A nanobody against the bacterial toxin HicA

The binder covers a surface of HicA formed by two helices, the neighbouring strands and the loops that join them. This surface mixes aromatic and aliphatic side chains with charged ones and exposed backbone. Nothing here is measured: all structures and effects on binding are a model's predictions.

Target sequence: MTEKILGQMRREPTNVRFSALLKVCTQYFGEPRRSGTSHAVFKTPWPGDPRVNIQNDNGKAKAYQVRQVLQAIEKLTESQHAR

Starting nanobody: QVQLQESGGGLVQPGGSLRLSCAASGSTFSRNLYGWYRQPPGKQREWVATISPLGYAVYADSVKGRFAISRDNAKNTVYLQMNDLKPEDTAVYYCNASSGSRESWGQGTQVTVSS

Residues are numbered sequentially along each chain, not by an antibody scheme. At the start, binder CDR1 meets target F29, E31 and K43; CDR2 lies against both helices and target P45; and CDR3 reaches target E31, R33 and K43. Every substitution is in the binder, and each design is compared with the working design, the best up to that point.

1. Once L33→A + G100→S is made, the predicted interaction with the target is strengthened. In CDR1, leucine rests against target F29 and K43, whereas the shorter alanine only grazes F29 and G30. In CDR3, position 100 trades a backbone hydrogen bond with target E31 for one with K43, and binder S98 now bonds to the E31 backbone. The rearranged CDR3 may outweigh the lost packing, though the two effects cannot be separated. Both substitutions enter the working design.

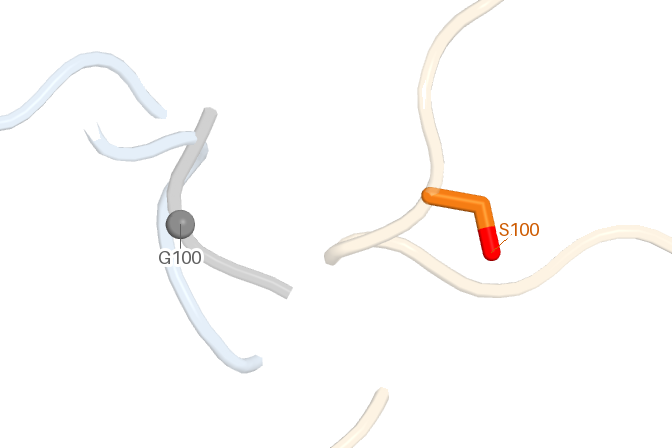
G100→S, with the old binder laid onto the new pose and no target residue near enough to draw; in close-ups the old side chain is gray, the new one orange and target residues blue. In every panel, a dashed line is a polar contact in that particular model; the discussion ignores those that don't recur across predictions.

2. It would seem that A33→L + S52→A leaves predicted affinity higher. The restored leucine reaches target K43 and T44. In CDR2, S52 only brushes target Y28 and L76, while alanine settles against L76, plausibly because a methyl group suits that nonpolar neighbour better than a hydroxyl does. Both are carried forward, so the gain over the start does not require alanine at 33.

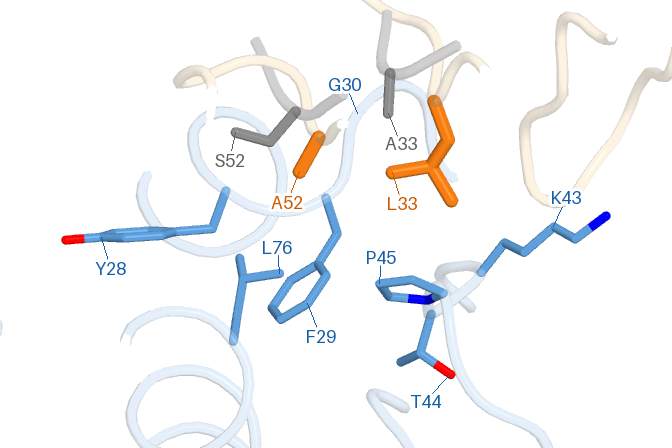
A33→L + S52→A with target Y28, F29, K43, T44 and L76.

3. With P53→V + Y56→I in place, the binder is expected to bind much worse. Binder P53 normally lies against target Y28 and F29, and Y56 spans Y28, L76, T77, Q80 and A82. The variant has no reliable pose, so its contacts cannot be read. Losing proline's rigidity or tyrosine's broad ring could each unsettle CDR2.

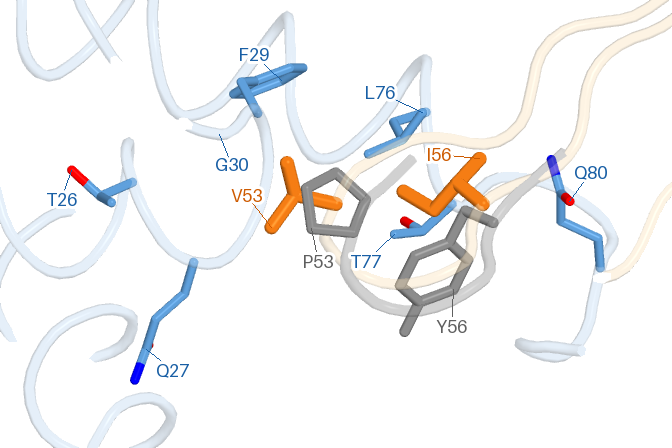
P53→V + Y56→I laid onto the earlier pose, near target F29, L76, T77 and Q80.

4. L54→I + S100→G weakens the modelled interaction. Isoleucine keeps leucine's contacts with target Q27 and Y28. Binder S100 by now fits against target P32, R33 and F42 and hydrogen-bonds to the V41 backbone; glycine gives this up for a backbone bond with E31. The missing side chain is the likelier cause, although isoleucine's different branching may contribute.

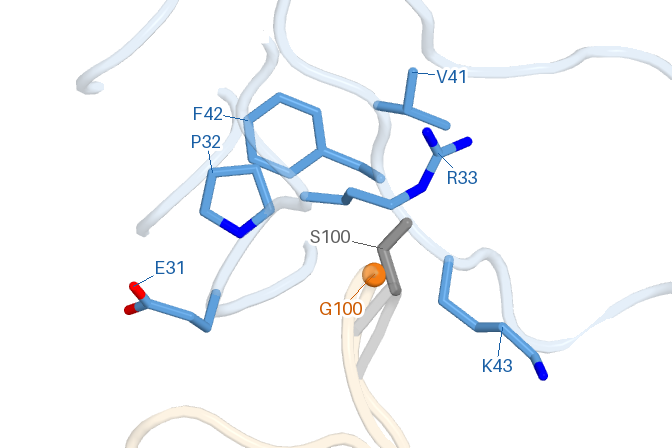
S100→G with target E31, P32, R33, V41 and F42.

5. P53→L + A57→N appears to leave computed affinity far lower. Leucine only skims target T26, F29 and G30, without proline's fit against Y28. Asparagine at CDR2 position 57 loses the backbone hydrogen bond to target Q80. Binder A52 also leaves target L76, and binder R31 loses its backbone bond with E31, suggesting that the larger side chains displace the loops.

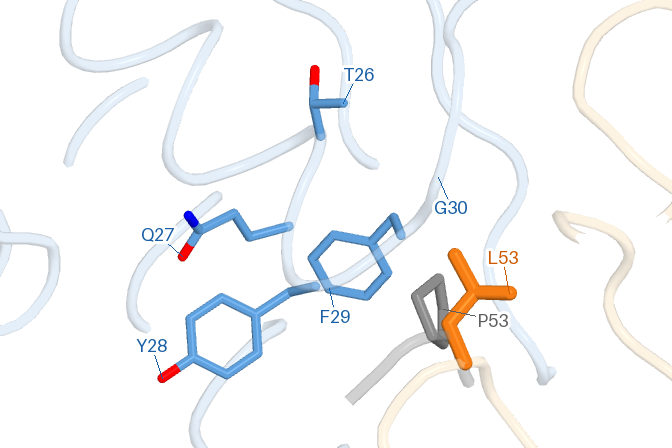
P53→L with target T26, Y28, F29 and G30.

6. Carrying L33→Y + S99→Y, the binder is predicted to bind much less well. Y33 hydrogen-bonds to the backbone of target F29 and K43 and reaches P45 and L76, while CDR3 position 99 moves from target E31 to K43. These contacts belong to a different pose, which may mean that the original arrangement cannot accommodate the added rings.

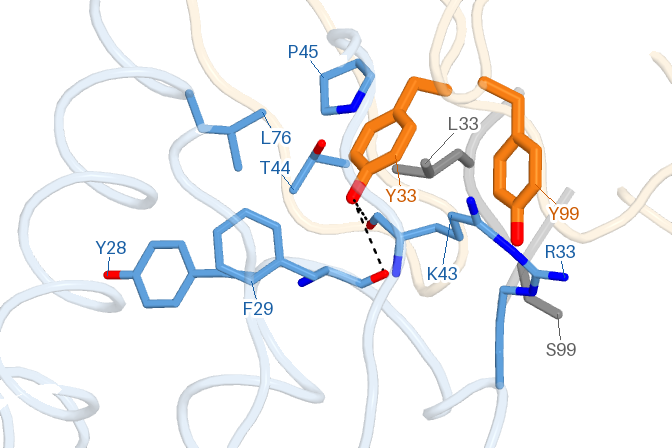
L33→Y + S99→Y with target F29, K43, T44, P45 and L76.

7. Once R31→Q + Y56→Q is made, the predicted interaction is badly undermined. Glutamine at CDR1 position 31 keeps the backbone bond with target E31 but, being neutral, cannot form arginine's salt bridge. Q56 retains only target L76 from tyrosine's wide footprint. Both losses probably matter.

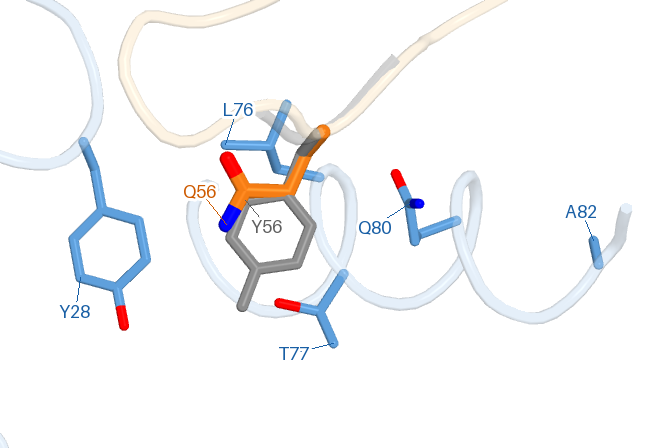
Y56→Q with target Y28, L76, T77, Q80 and A82.

8. It would seem that T50→R + G55→L leaves modelled affinity much lower. In CDR2, T50 sits against target P45, and G55 shares a backbone hydrogen bond with target R83. No dependable pose emerges for the variant. Arginine may be too long for its site, and leucine may resist a backbone shape that glycine adopts easily.

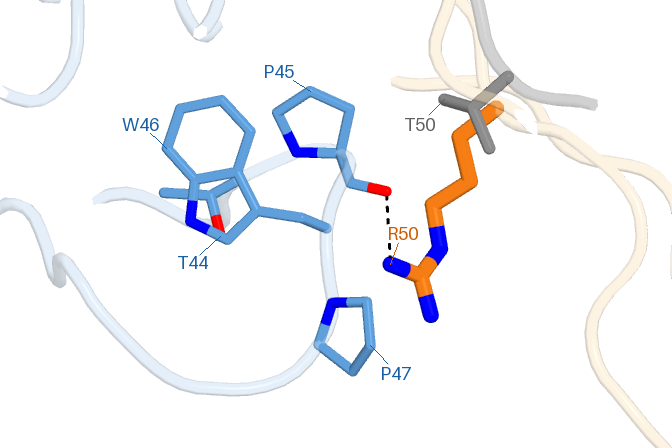
T50→R with target T44, P45, W46 and P47.

9. With Y56→I + S100→N in place, the expected binding is far poorer, and the model cannot place the binder with confidence. Isoleucine again replaces the ring that bridges the target's helices, while asparagine puts a larger polar group beside target P32, R33 and F42. Y56→I is shared with design 3, which casts suspicion on it without clearing either partner.

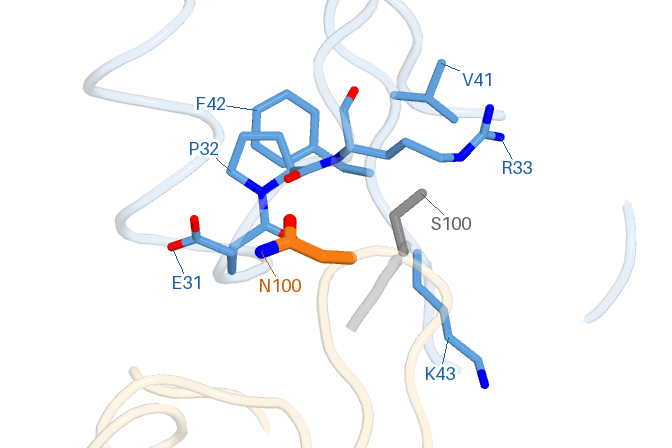
S100→N laid onto the earlier pose, near target P32, R33, V41 and F42.

10. L54→T + S101→D sharply weakens the predicted interaction and leaves the pose uncertain. Threonine offers less nonpolar surface than leucine to target Q27 and Y28. In CDR3, S101 touches target R33, so aspartate might seem a natural partner, but any benefit from that pairing fails to show here.

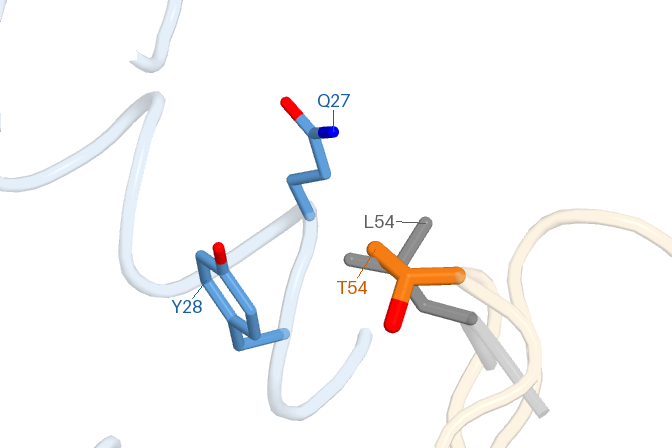
L54→T with target Q27 and Y28.

11. T50→N + G55→D appears to leave computed affinity far lower. Asparagine stays against target P45 and adds a hydrogen bond to its backbone. Aspartate, however, loses glycine's bond with target R83 and only brushes Q80. Binder A52 slips off target L76 and binder R31 loses its backbone bond with E31, so the new hydrogen bond seems to come with a poorer overall fit.

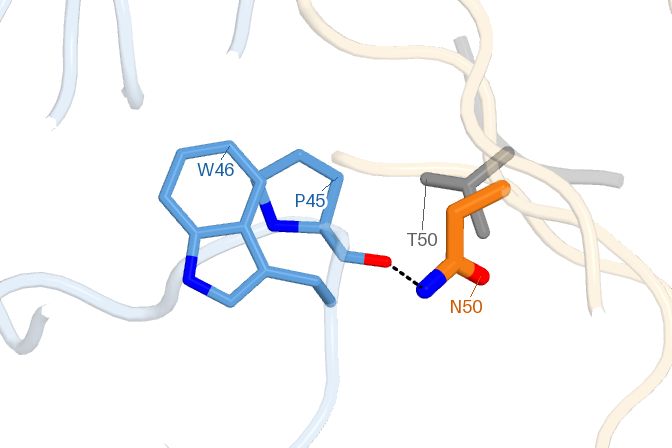
T50→N with target P45 and W46.

12. Given L33→Y + A57→Y, the binder is expected to bind much worse, with no trustworthy pose. Large rings replace the leucine beside target K43 and T44 and the alanine whose backbone bonds to target Q80. Crowding is a reasonable guess, consistent with the altered pose in design 6.

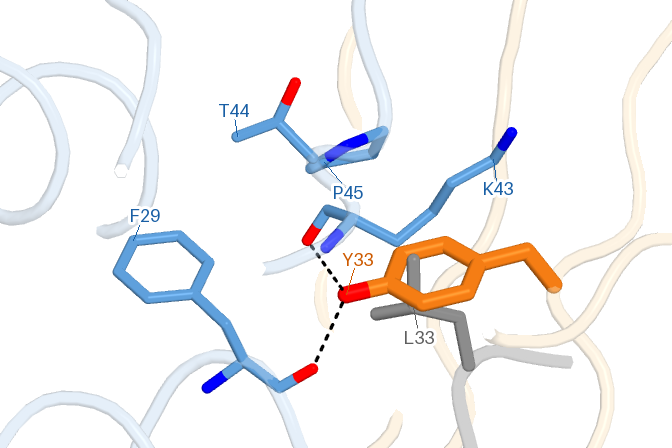
L33→Y with target F29, K43, T44 and P45.

13. Once L54→Q + S101→E is made, the modelled interaction is severely undermined and the pose is unresolved. As in design 10, a polar residue replaces the leucine against target Q27 and Y28, and an acid replaces the serine beside target R33. Because both designs combine these changes, either could be responsible.

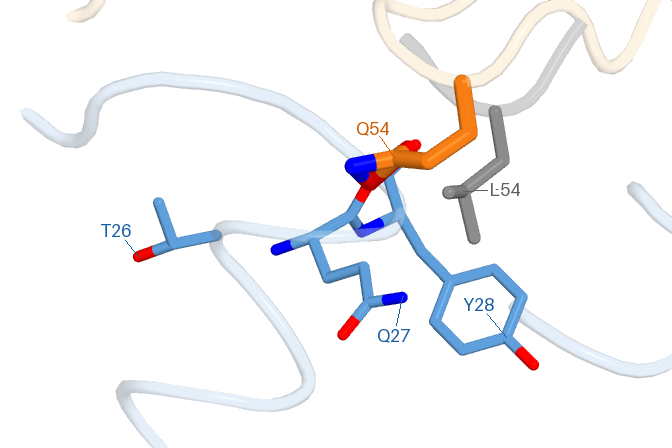
L54→Q with target T26, Q27 and Y28.

14. It would seem that T50→V + A57→S leaves predicted affinity lower. Valine still lies against target P45, and serine keeps the backbone bond to target Q80. One hydroxyl is removed and another added, but the contacts do not explain the decline.

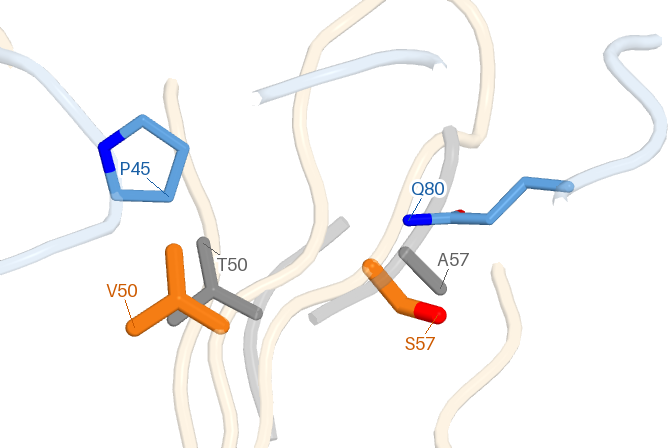
T50→V + A57→S with target P45 and Q80.

15. With I51→T + S100→A in place, the binder plausibly binds better, according to the model. In CDR2, I51 only grazes target R83, and threonine makes no consistent target contact. A100 keeps serine's fit against target P32, R33 and F42 without the hydrogen bond to V41. Together with design 4, this suggests that a small side chain matters more here than a hydroxyl, though T51 may contribute indirectly. Both substitutions join the working design.

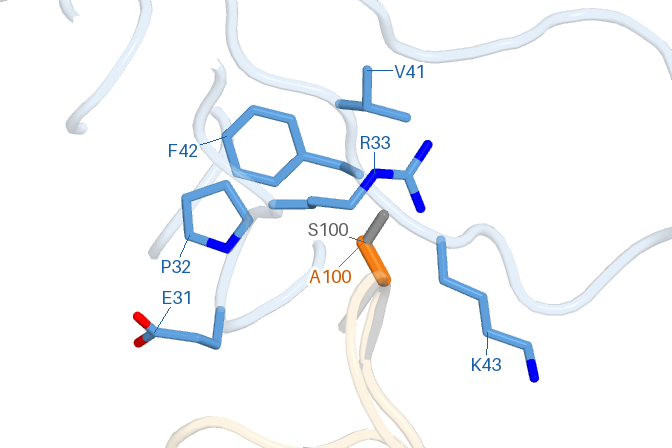
S100→A with target P32, R33, V41 and F42.

16. Y59→V + S99→R greatly weakens the predicted interaction. Position 59 in CDR2 loses a marginal contact with target R83. R99 lies against target E31, as serine does, but forms no salt bridge despite the opposite charges. Binder P53 leaves target Y28, while binder W47 and V58 meet target P47 and W46, respectively, hinting at a shifted CDR2.

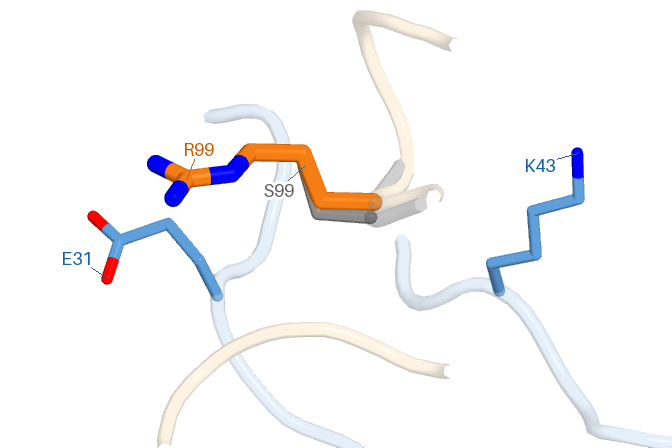
S99→R with target E31 and K43.

Design 15 is the best overall. It differs from the start by I51→T + S52→A + G100→A and is predicted to bind far better, with a confidently modelled interface.

Final nanobody: QVQLQESGGGLVQPGGSLRLSCAASGSTFSRNLYGWYRQPPGKQREWVATTAPLGYAVYADSVKGRFAISRDNAKNTVYLQMNDLKPEDTAVYYCNASSASRESWGQGTQVTVSS

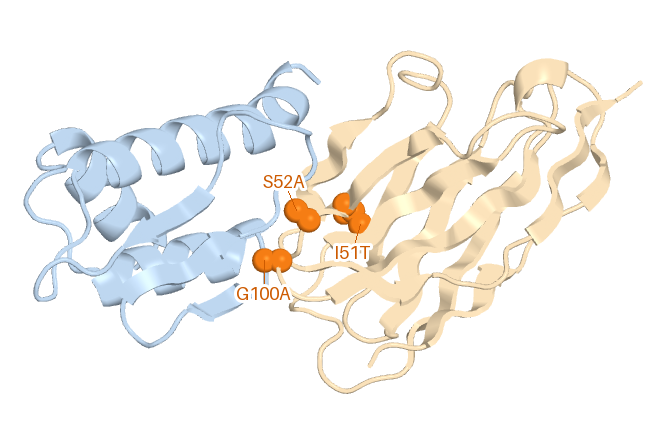
The whole final complex, with the target pale blue, the binder pale orange and side chains that differ from the start as orange spheres.

On HicA's helices, the predictions favor a compact, largely nonpolar CDR2: A52 against target L76, rigid P53 and aliphatic L54 around target Y28, and aromatic Y56 spanning Y28, L76, T77 and Q80. Glycine suits binder position 55, alanine at 57 offers its backbone to target S79 and Q80, and binder T50 and V58 cover target P45. Alongside, binder L33 meets target F29, K43 and T44, and a small side chain at 100 fits target P32, R33 and F42. Salt bridges join binder R31 to target E31 and binder E103 to target K43.

Since substitutions come in pairs, the cautions are inferences. The predictions argue against tyrosine at binder position 33, bulk at 50, 55, 57 or 99, polar residues at 54, and giving up R31, P53 or Y56. Designs that add a charge beside an opposite one on the target, at 99 or 101, also fare poorly, so the safer course is to keep those side chains small and preserve the fit of the loops.